The target is a DA1-like domain-containing protein from Lentzea waywayandensis: MTHSWQHSTTVAGIDVVRGLTRARFGATVAHEIGHAWLIQRGALVTDPVLVEGTCEVFASAWLKRQPGSYPGALREAMWTNPDQVYGEGYRRVREAVVRKGIHPVLHSLCTSGTLP

The starting antibody Fv, numbered sequentially along each chain: VH: DVQLQESGPSLVKPSQTLSLTCSVTGDSVTNRVWSWIRKFPGNRLEYMGFVMRFGRAYYNPSLKSRISITRDTSKNQYYLDLNSVTTEDTATYYCANAGLSYWGQGTLVTVSA VL: DIVLTQSPATLSVTPGNSVSLSCRASQSVDIYLHWYQQKSHESPRLLIKYGSTLESGIPSRFSGSGSGTDFTLSINSVETEDFGMYFCQQTDRFPYTFGGGTKLEIK

Structure prediction before any mutation:
Amino acid sequence: MTHSWQHSTTVAGIDVVRGLTRARFGATVAHEIGHAWLIQRGALVTDPVLVEGTCEVFASAWLKRQPGSYPGALREAMWTNPDQVYGEGYRRVREAVVRKGIHPVLHSLCTSGTLP
Amino acid sequence: DVQLQESGPSLVKPSQTLSLTCSVTGDSVTNRVWSWIRKFPGNRLEYMGFVMRFGRAYYNPSLKSRISITRDTSKNQYYLDLNSVTTEDTATYYCANAGLSYWGQGTLVTVSA
Amino acid sequence: DIVLTQSPATLSVTPGNSVSLSCRASQSVDIYLHWYQQKSHESPRLLIKYGSTLESGIPSRFSGSGSGTDFTLSINSVETEDFGMYFCQQTDRFPYTFGGGTKLEIK
Repeated sequence: MTHSWQHSTTVAGIDVVRGLTRARFGATVAHEIGHAWLIQRGALVTDPVLVEGTCEVFASAWLKRQPGSYPGALREAMWTNPDQVYGEGYRRVREAVVRKGIHPVLHSLCTSGTLP
Repeated sequence: DVQLQESGPSLVKPSQTLSLTCSVTGDSVTNRVWSWIRKFPGNRLEYMGFVMRFGRAYYNPSLKSRISITRDTSKNQYYLDLNSVTTEDTATYYCANAGLSYWGQGTLVTVSA
Repeated sequence: DIVLTQSPATLSVTPGNSVSLSCRASQSVDIYLHWYQQKSHESPRLLIKYGSTLESGIPSRFSGSGSGTDFTLSINSVETEDFGMYFCQQTDRFPYTFGGGTKLEIK
């Protein structure tokens, strides 16, 4: 319970939880900014997997800019997420971004509702 | 271990709202995407829709004006509301995760006058 | 909506023999096709995901193949516990849709 071991461990554990919360919260906000962006552009995409996947790409891009190793761990968890909406959506959209670039992908989602 | 349990009425009159509850144990309702599926007499399955971790929902267009899927994080439950039912809504209703790897036991709902 | 057509509607088999069940999609669903088993009075059970990936805990006598529009579920050496309904489901495009099912029954 002293400032040395238990206090340091508790403080470090609290700091890790706060860092986890900040990164998760920021990723969630970035995801919702993705929804707002699609709405503001009048995007034609309506397929939930593509919509949510695009929003996950927004979250991933935000996490990529964050310091420390934890945001990278979150991005890896997003890539390997077995969920058929969040995980599969992220993989489909991200793979398209890798092949075509972000601007062509977003343009296609907005104008055609599909991935290029 | 994730477990899902449907509950609600087994008989609903035409034009009423069918309301079902799915109780989730072994995980938080906020940690996954949760869905409702129904199976009609004659073995036809329909994916009704799902609710995302923070409450956004997506519905089968065939049901969009009649369906609502919501959740209550304090009770660790999510819900199906289907308005204006007819006898064609008679089915076994299942709750499941979106990837359909965890299923409830199913509850038969009959719509009859 | 993407229509999934399963054939045959009913398949009678003697235990010990092998069978193949077909699912054909009205348009390509890439690899996004999954197989389920449902026995009487039970909930559906996921067997195969993404065309060919065996779900954890499913016996290795089950296998899946195919992509695009034509998919096959194979059961090597059918056991008595395997009788029941089999459904395919696509998740390439919402709304997700199911096939009409194949009933596997004892010959």

Every structure and binding outcome here is a computer prediction, not a measurement.

Is there any binding benefit from VH V33M/Y58F with VL Y32D/Y50L? VH V33 touches target Y86, VH Y58 contacts target P48 and hydrogen-bonds to E52, and both VL tyrosines meet target E88. None: the set is a large predicted liability, with no reliable pose. Lost hydroxyls and an aspartate beside a glutamate are plausible causes. The starting Fv remains the working design.

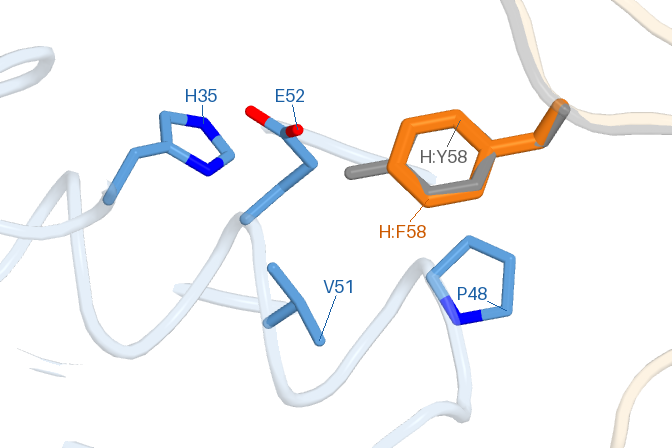
VH Y58F, overlaid on the earlier pose near target P48 and E52, with the old side chain gray, the new orange and target residues blue. Dashes in these pictures mark polar contacts in a single prediction; the description keeps to bonds found in a majority of the models.

Is complex formation favoured or disfavoured by VH R56Q with VL Y32W? The arginine forms a salt bridge with target E32 and a hydrogen bond with H35; the tyrosine lies against target E88 and R92. Strongly disfavoured, the model says, and it cannot place the variant confidently. Glutamine lacks the charge for that bridge, and tryptophan may crowd its site. Neither swap stays.

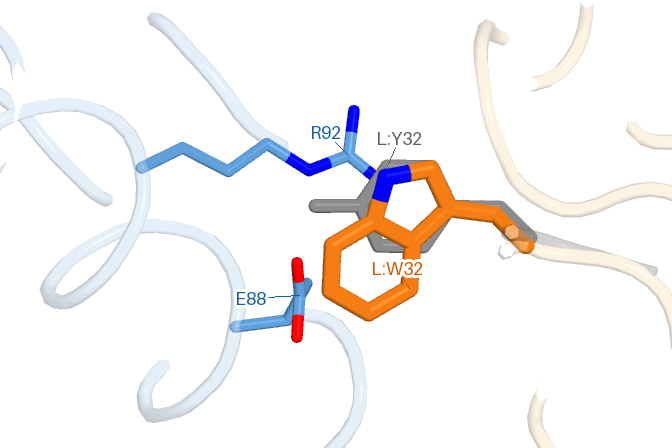
VL Y32W, overlaid on the earlier pose beside target E88 and R92.

Does VH V33R/A98G with VL T91S/D92Q undermine what the working design does well? VH V33 touches target Y86, and VH A98 grazes target Q84 and V85. Both VL residues hydrogen-bond through their backbones to target R92, and the aspartate adds a salt bridge. No, it builds on it, with a large predicted gain. VH R33 pairs with target D83, VH G98 bonds backbone to backbone with target Q84, and VL S91 bonds to target E88. VL Q92 trades the bridge for a hydrogen bond. A closer grip on the target's 83–85 loop probably helps, though no swap can take sole credit. This becomes the working design.

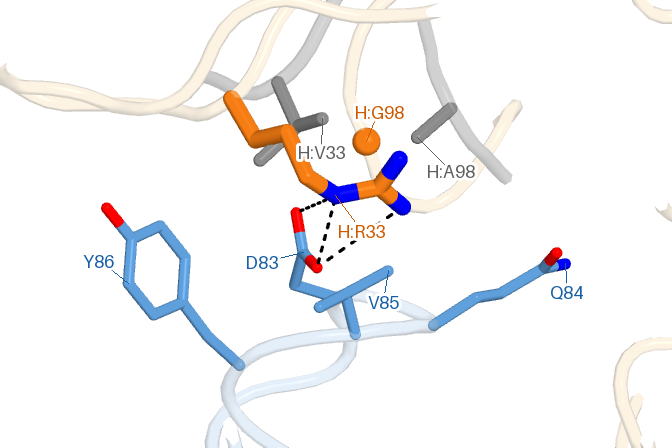
VH V33R/A98G with target D83, Q84, V85 and Y86.

Does binding gain anything from VH Y58L/G98D/L100W with VL Y96M? VH Y58 holds target P48 and E52, while the other three residues meet target Q84, VH L100 only lightly. No, predicted binding falls sharply and the pose is uncertain. Larger side chains may crowd that loop, and leucine cannot hydrogen-bond to target E52. The variant is dropped.

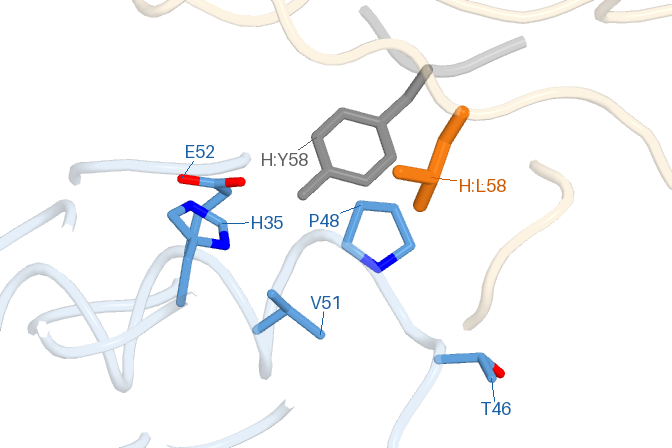
VH Y58L near target H35, P48 and E52.

Is the complex helped or hindered by VH R56V/Y58R/G98T with VL Y96F? VH R56 now bridges target E32 and E52, VH Y58 also bonds to that E52, and VH G98 and VL Y96 bond to target Q84's backbone. Greatly hindered in the prediction, which settles on no pose. Stripping so many polar partners may be too much, though any one swap could be harmless. None is kept.

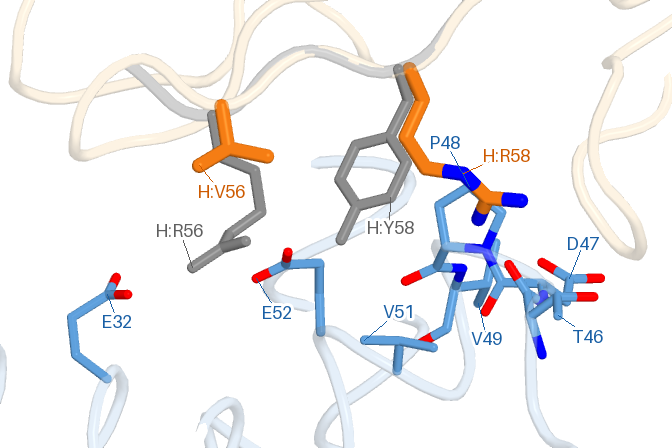
VH R56V/Y58R, overlaid on the earlier pose near target E32, P48 and E52.

Does VH G99S with VL Q92L weaken the working design? The glycine brushes target P82 through Q84; the glutamine bonds to target R92 by both backbone and side chain. No, predicted binding plainly improves. VH S99 rests on target P82, and VL L92 retains the backbone bond. Added packing may outweigh the few hydrogen bonds lost, though the contacts leave this unsettled. Both swaps carry forward.

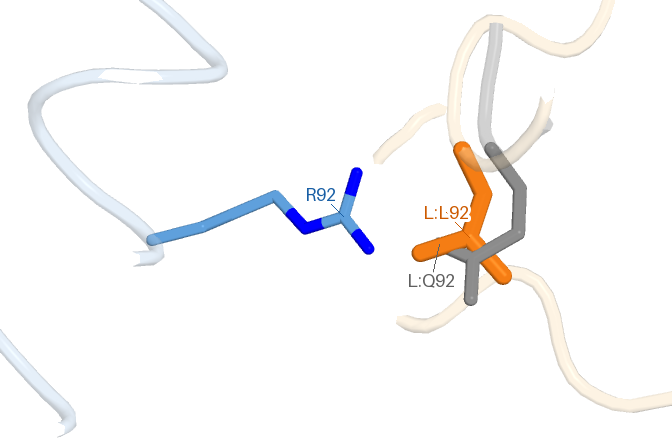
VL Q92L beside target R92.

Is there a benefit in VH F50Y/Y58R/G98L with VL F94R? The three aromatic residues surround target P48, and VH G98 bonds to target Q84. None: the modelled cost is heavy, and no dependable pose emerges. Arginines are probably poor substitutes for rings around a proline, and leucine may not fit where glycine does. The working design stands.

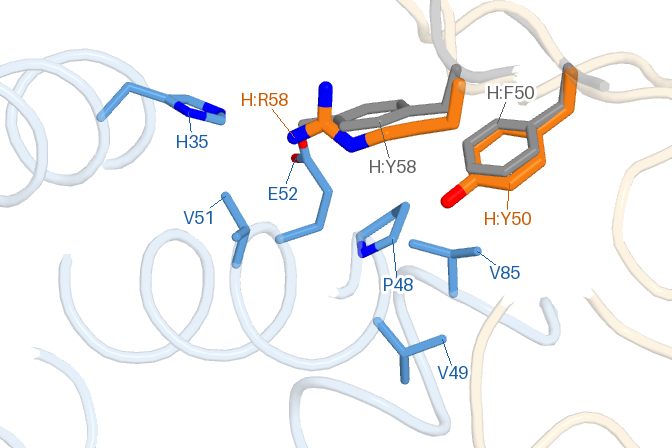
VH F50Y/Y58R, overlaid on the earlier pose near target P48, E52 and V85.

Does VH R56V with VL Y32D favour the complex? The arginine pairs with target E32 and E52, and the tyrosine lies against target E88 and R92. It is predicted to disfavour it strongly, leaving the pose unresolved. Removing a positive charge and adding a negative one likely suits this acidic surface badly. Both are discarded.

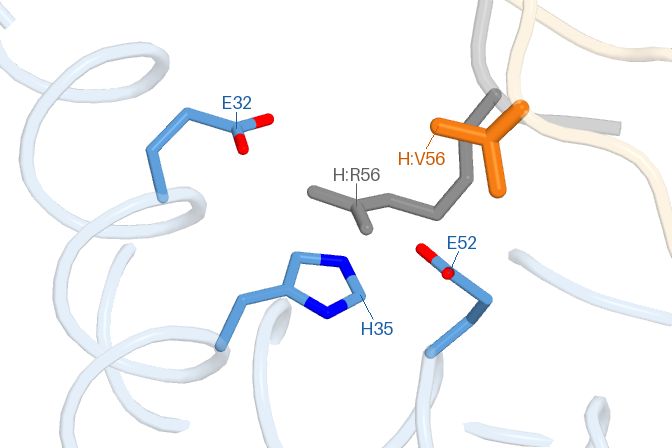
VH R56V near target E32, H35 and E52.

Does VH R53Y/S99K with VL Y32E/L92W erode the existing fit? VH R53 bonds to target Y86 and E56, VH S99 touches target P82, and both VL residues meet target R92. Yes, severely in the model, which finds no convincing pose. A lost salt bridge and a glutamate beside target E88 are possible reasons. Nothing carries forward.

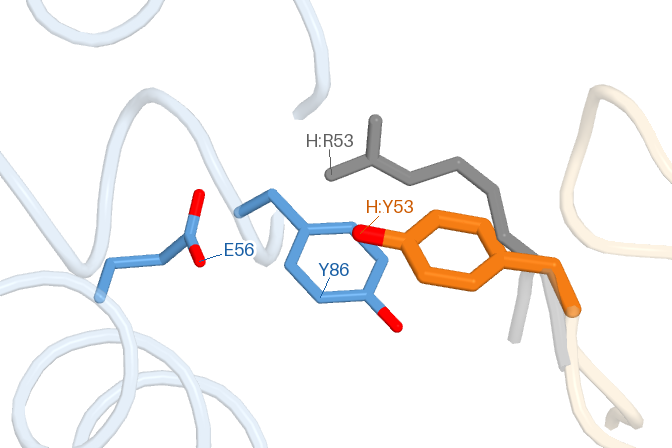
VH R53Y near target E56 and Y86.

Is anything gained from VH M52W/S99V/L100S with VL Y32Q? VH M52 nestles among target E52, V85 and Y86; VH S99 and L100 touch target P82 and Q84; VL Y32 covers target E88 and R92. No, they are a serious predicted liability, without a trustworthy pose. Rigid tryptophan may not fit where flexible methionine does, but the other swaps could matter equally. All are set aside.

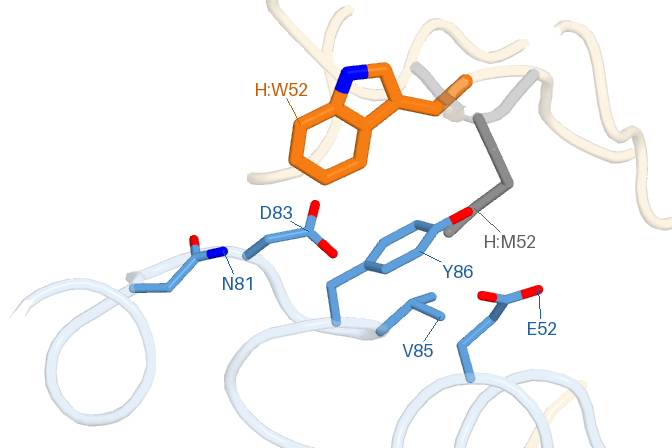
VH M52W among target E52, V85 and Y86.

Is complex formation favoured or disfavoured by VL Y50T/L92N? The tyrosine hydrogen-bonds to target E88 and R91, and the leucine's backbone to target R92. Neither; predicted formation is about the same. Threonine scarcely reaches target E88, while asparagine adds a bond to target R92. Loss and gain may cancel, and the working design is unchanged.

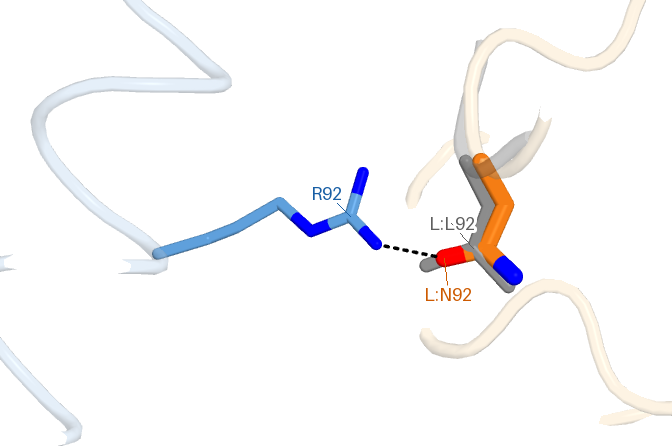
VL L92N beside target R92.

Does VL F94W/Y96F undercut the working design? VL F94 rests on target P48, while VL Y96 touches target V49 and bonds to Q84's backbone. No, it brings a clear predicted improvement. VL W94 keeps the proline contact and makes a backbone bond to target D47, and VL F96 sits against target V49 and V85. Nonpolar rings probably suit this patch, so the earlier setback involving Y96F likely came from its companions. The pair joins the working design.

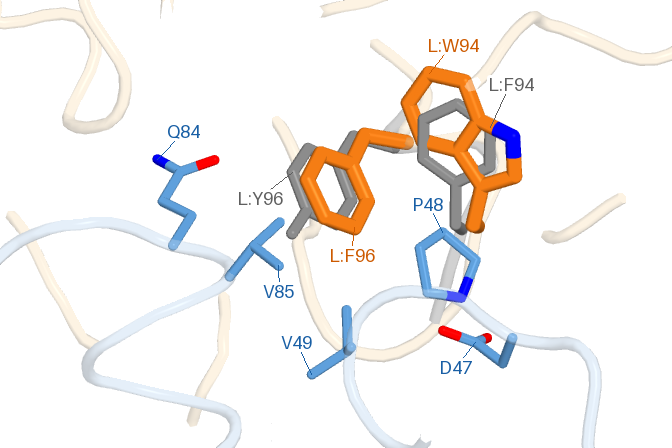
VL F94W/Y96F with target D47, P48, V49 and V85.

Does binding benefit from VH Y58W with VL F96L? The tyrosine holds target P48 and E52; the phenylalanine covers target V49 and V85. No, predicted binding is far poorer. VH W58 touches target T46, P48 and V51 but loses E52, and VL L96 leaves both valines. VH R53 also loses its backbone bond and packing with target Y86, suggesting a shifted fit. Neither swap is retained.

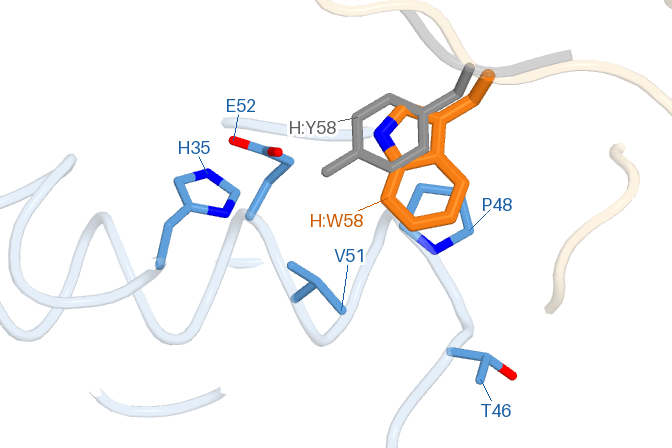
VH Y58W near target T46, P48, V51 and E52.

Is the complex encouraged or discouraged by VH L100K with VL F96N? The leucine grazes target Q84, and the phenylalanine contacts target V49 and V85. Strongly discouraged, by the model's account. Both new residues merely brush target Q84. Losing the ring against the valines again seems the likeliest cost, though lysine's charge may contribute. The variant is dropped.

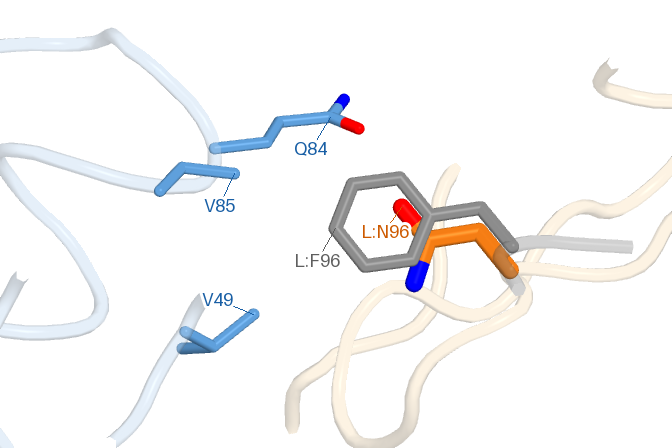
VL F96N near target V49, Q84 and V85.

Does VH Y58L with VL Y32L undermine the working design? The VH tyrosine meets target P48 and E52, the VL tyrosine target E88 and R92. Yes, by a wide predicted margin. VH L58 keeps only target P48, and VL L32 only target E88. Leucine is apparently too short to span either pair, and both tyrosines stay.

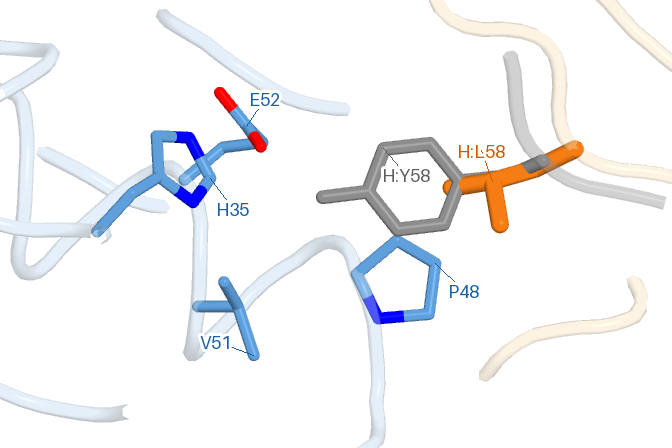
VH Y58L near target P48, V51 and E52.

The best design, predicted to bind far better than the start, carries VH V33R/A98G/G99S and VL T91S/D92L/F94W/Y96F: VH: DVQLQESGPSLVKPSQTLSLTCSVTGDSVTNRRWSWIRKFPGNRLEYMGFVMRFGRAYYNPSLKSRISITRDTSKNQYYLDLNSVTTEDTATYYCANGSLSYWGQGTLVTVSA VL: DIVLTQSPATLSVTPGNSVSLSCRASQSVDIYLHWYQQKSHESPRLLIKYGSTLESGIPSRFSGSGSGTDFTLSINSVETEDFGMYFCQQSLRWPFTFGGGTKLEIK

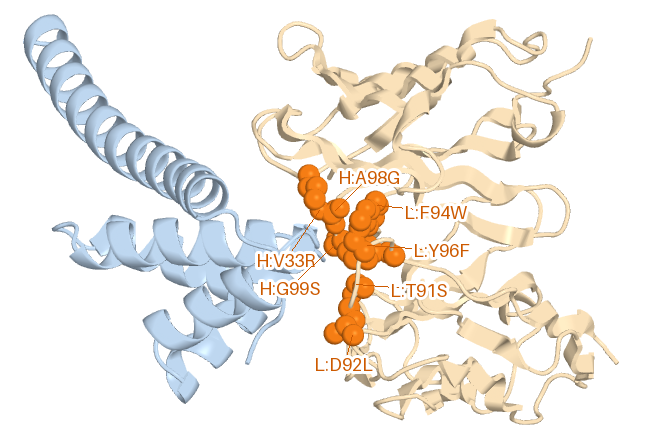
The final complex, with the target pale blue, the binder pale orange and changed side chains as orange spheres.

What does this target want from a binder? The predictions favour arginines at VH 33 and 56, facing target D83, E32 and E52, and another at VH 53 beside target Y86. They favour aromatic rings at VH 50, VL 94 and VL 96 over target P48, V49 and V85, with flexible methionine at VH 52. Small residues suit the target's 82–84 loop: glycine at VH 98 and serines at VH 99 and VL 91. VL 92 offers its backbone to target R92 and appears to need no charge.

Keep the tyrosines at VH 58 and VL 32, since every variant replacing either fares far worse in the model, although neither is changed alone. The predictions also argue against acids near target E88, anything larger than glycine at VH 98, and losing the charge at VH 56 or the ring at VL 96.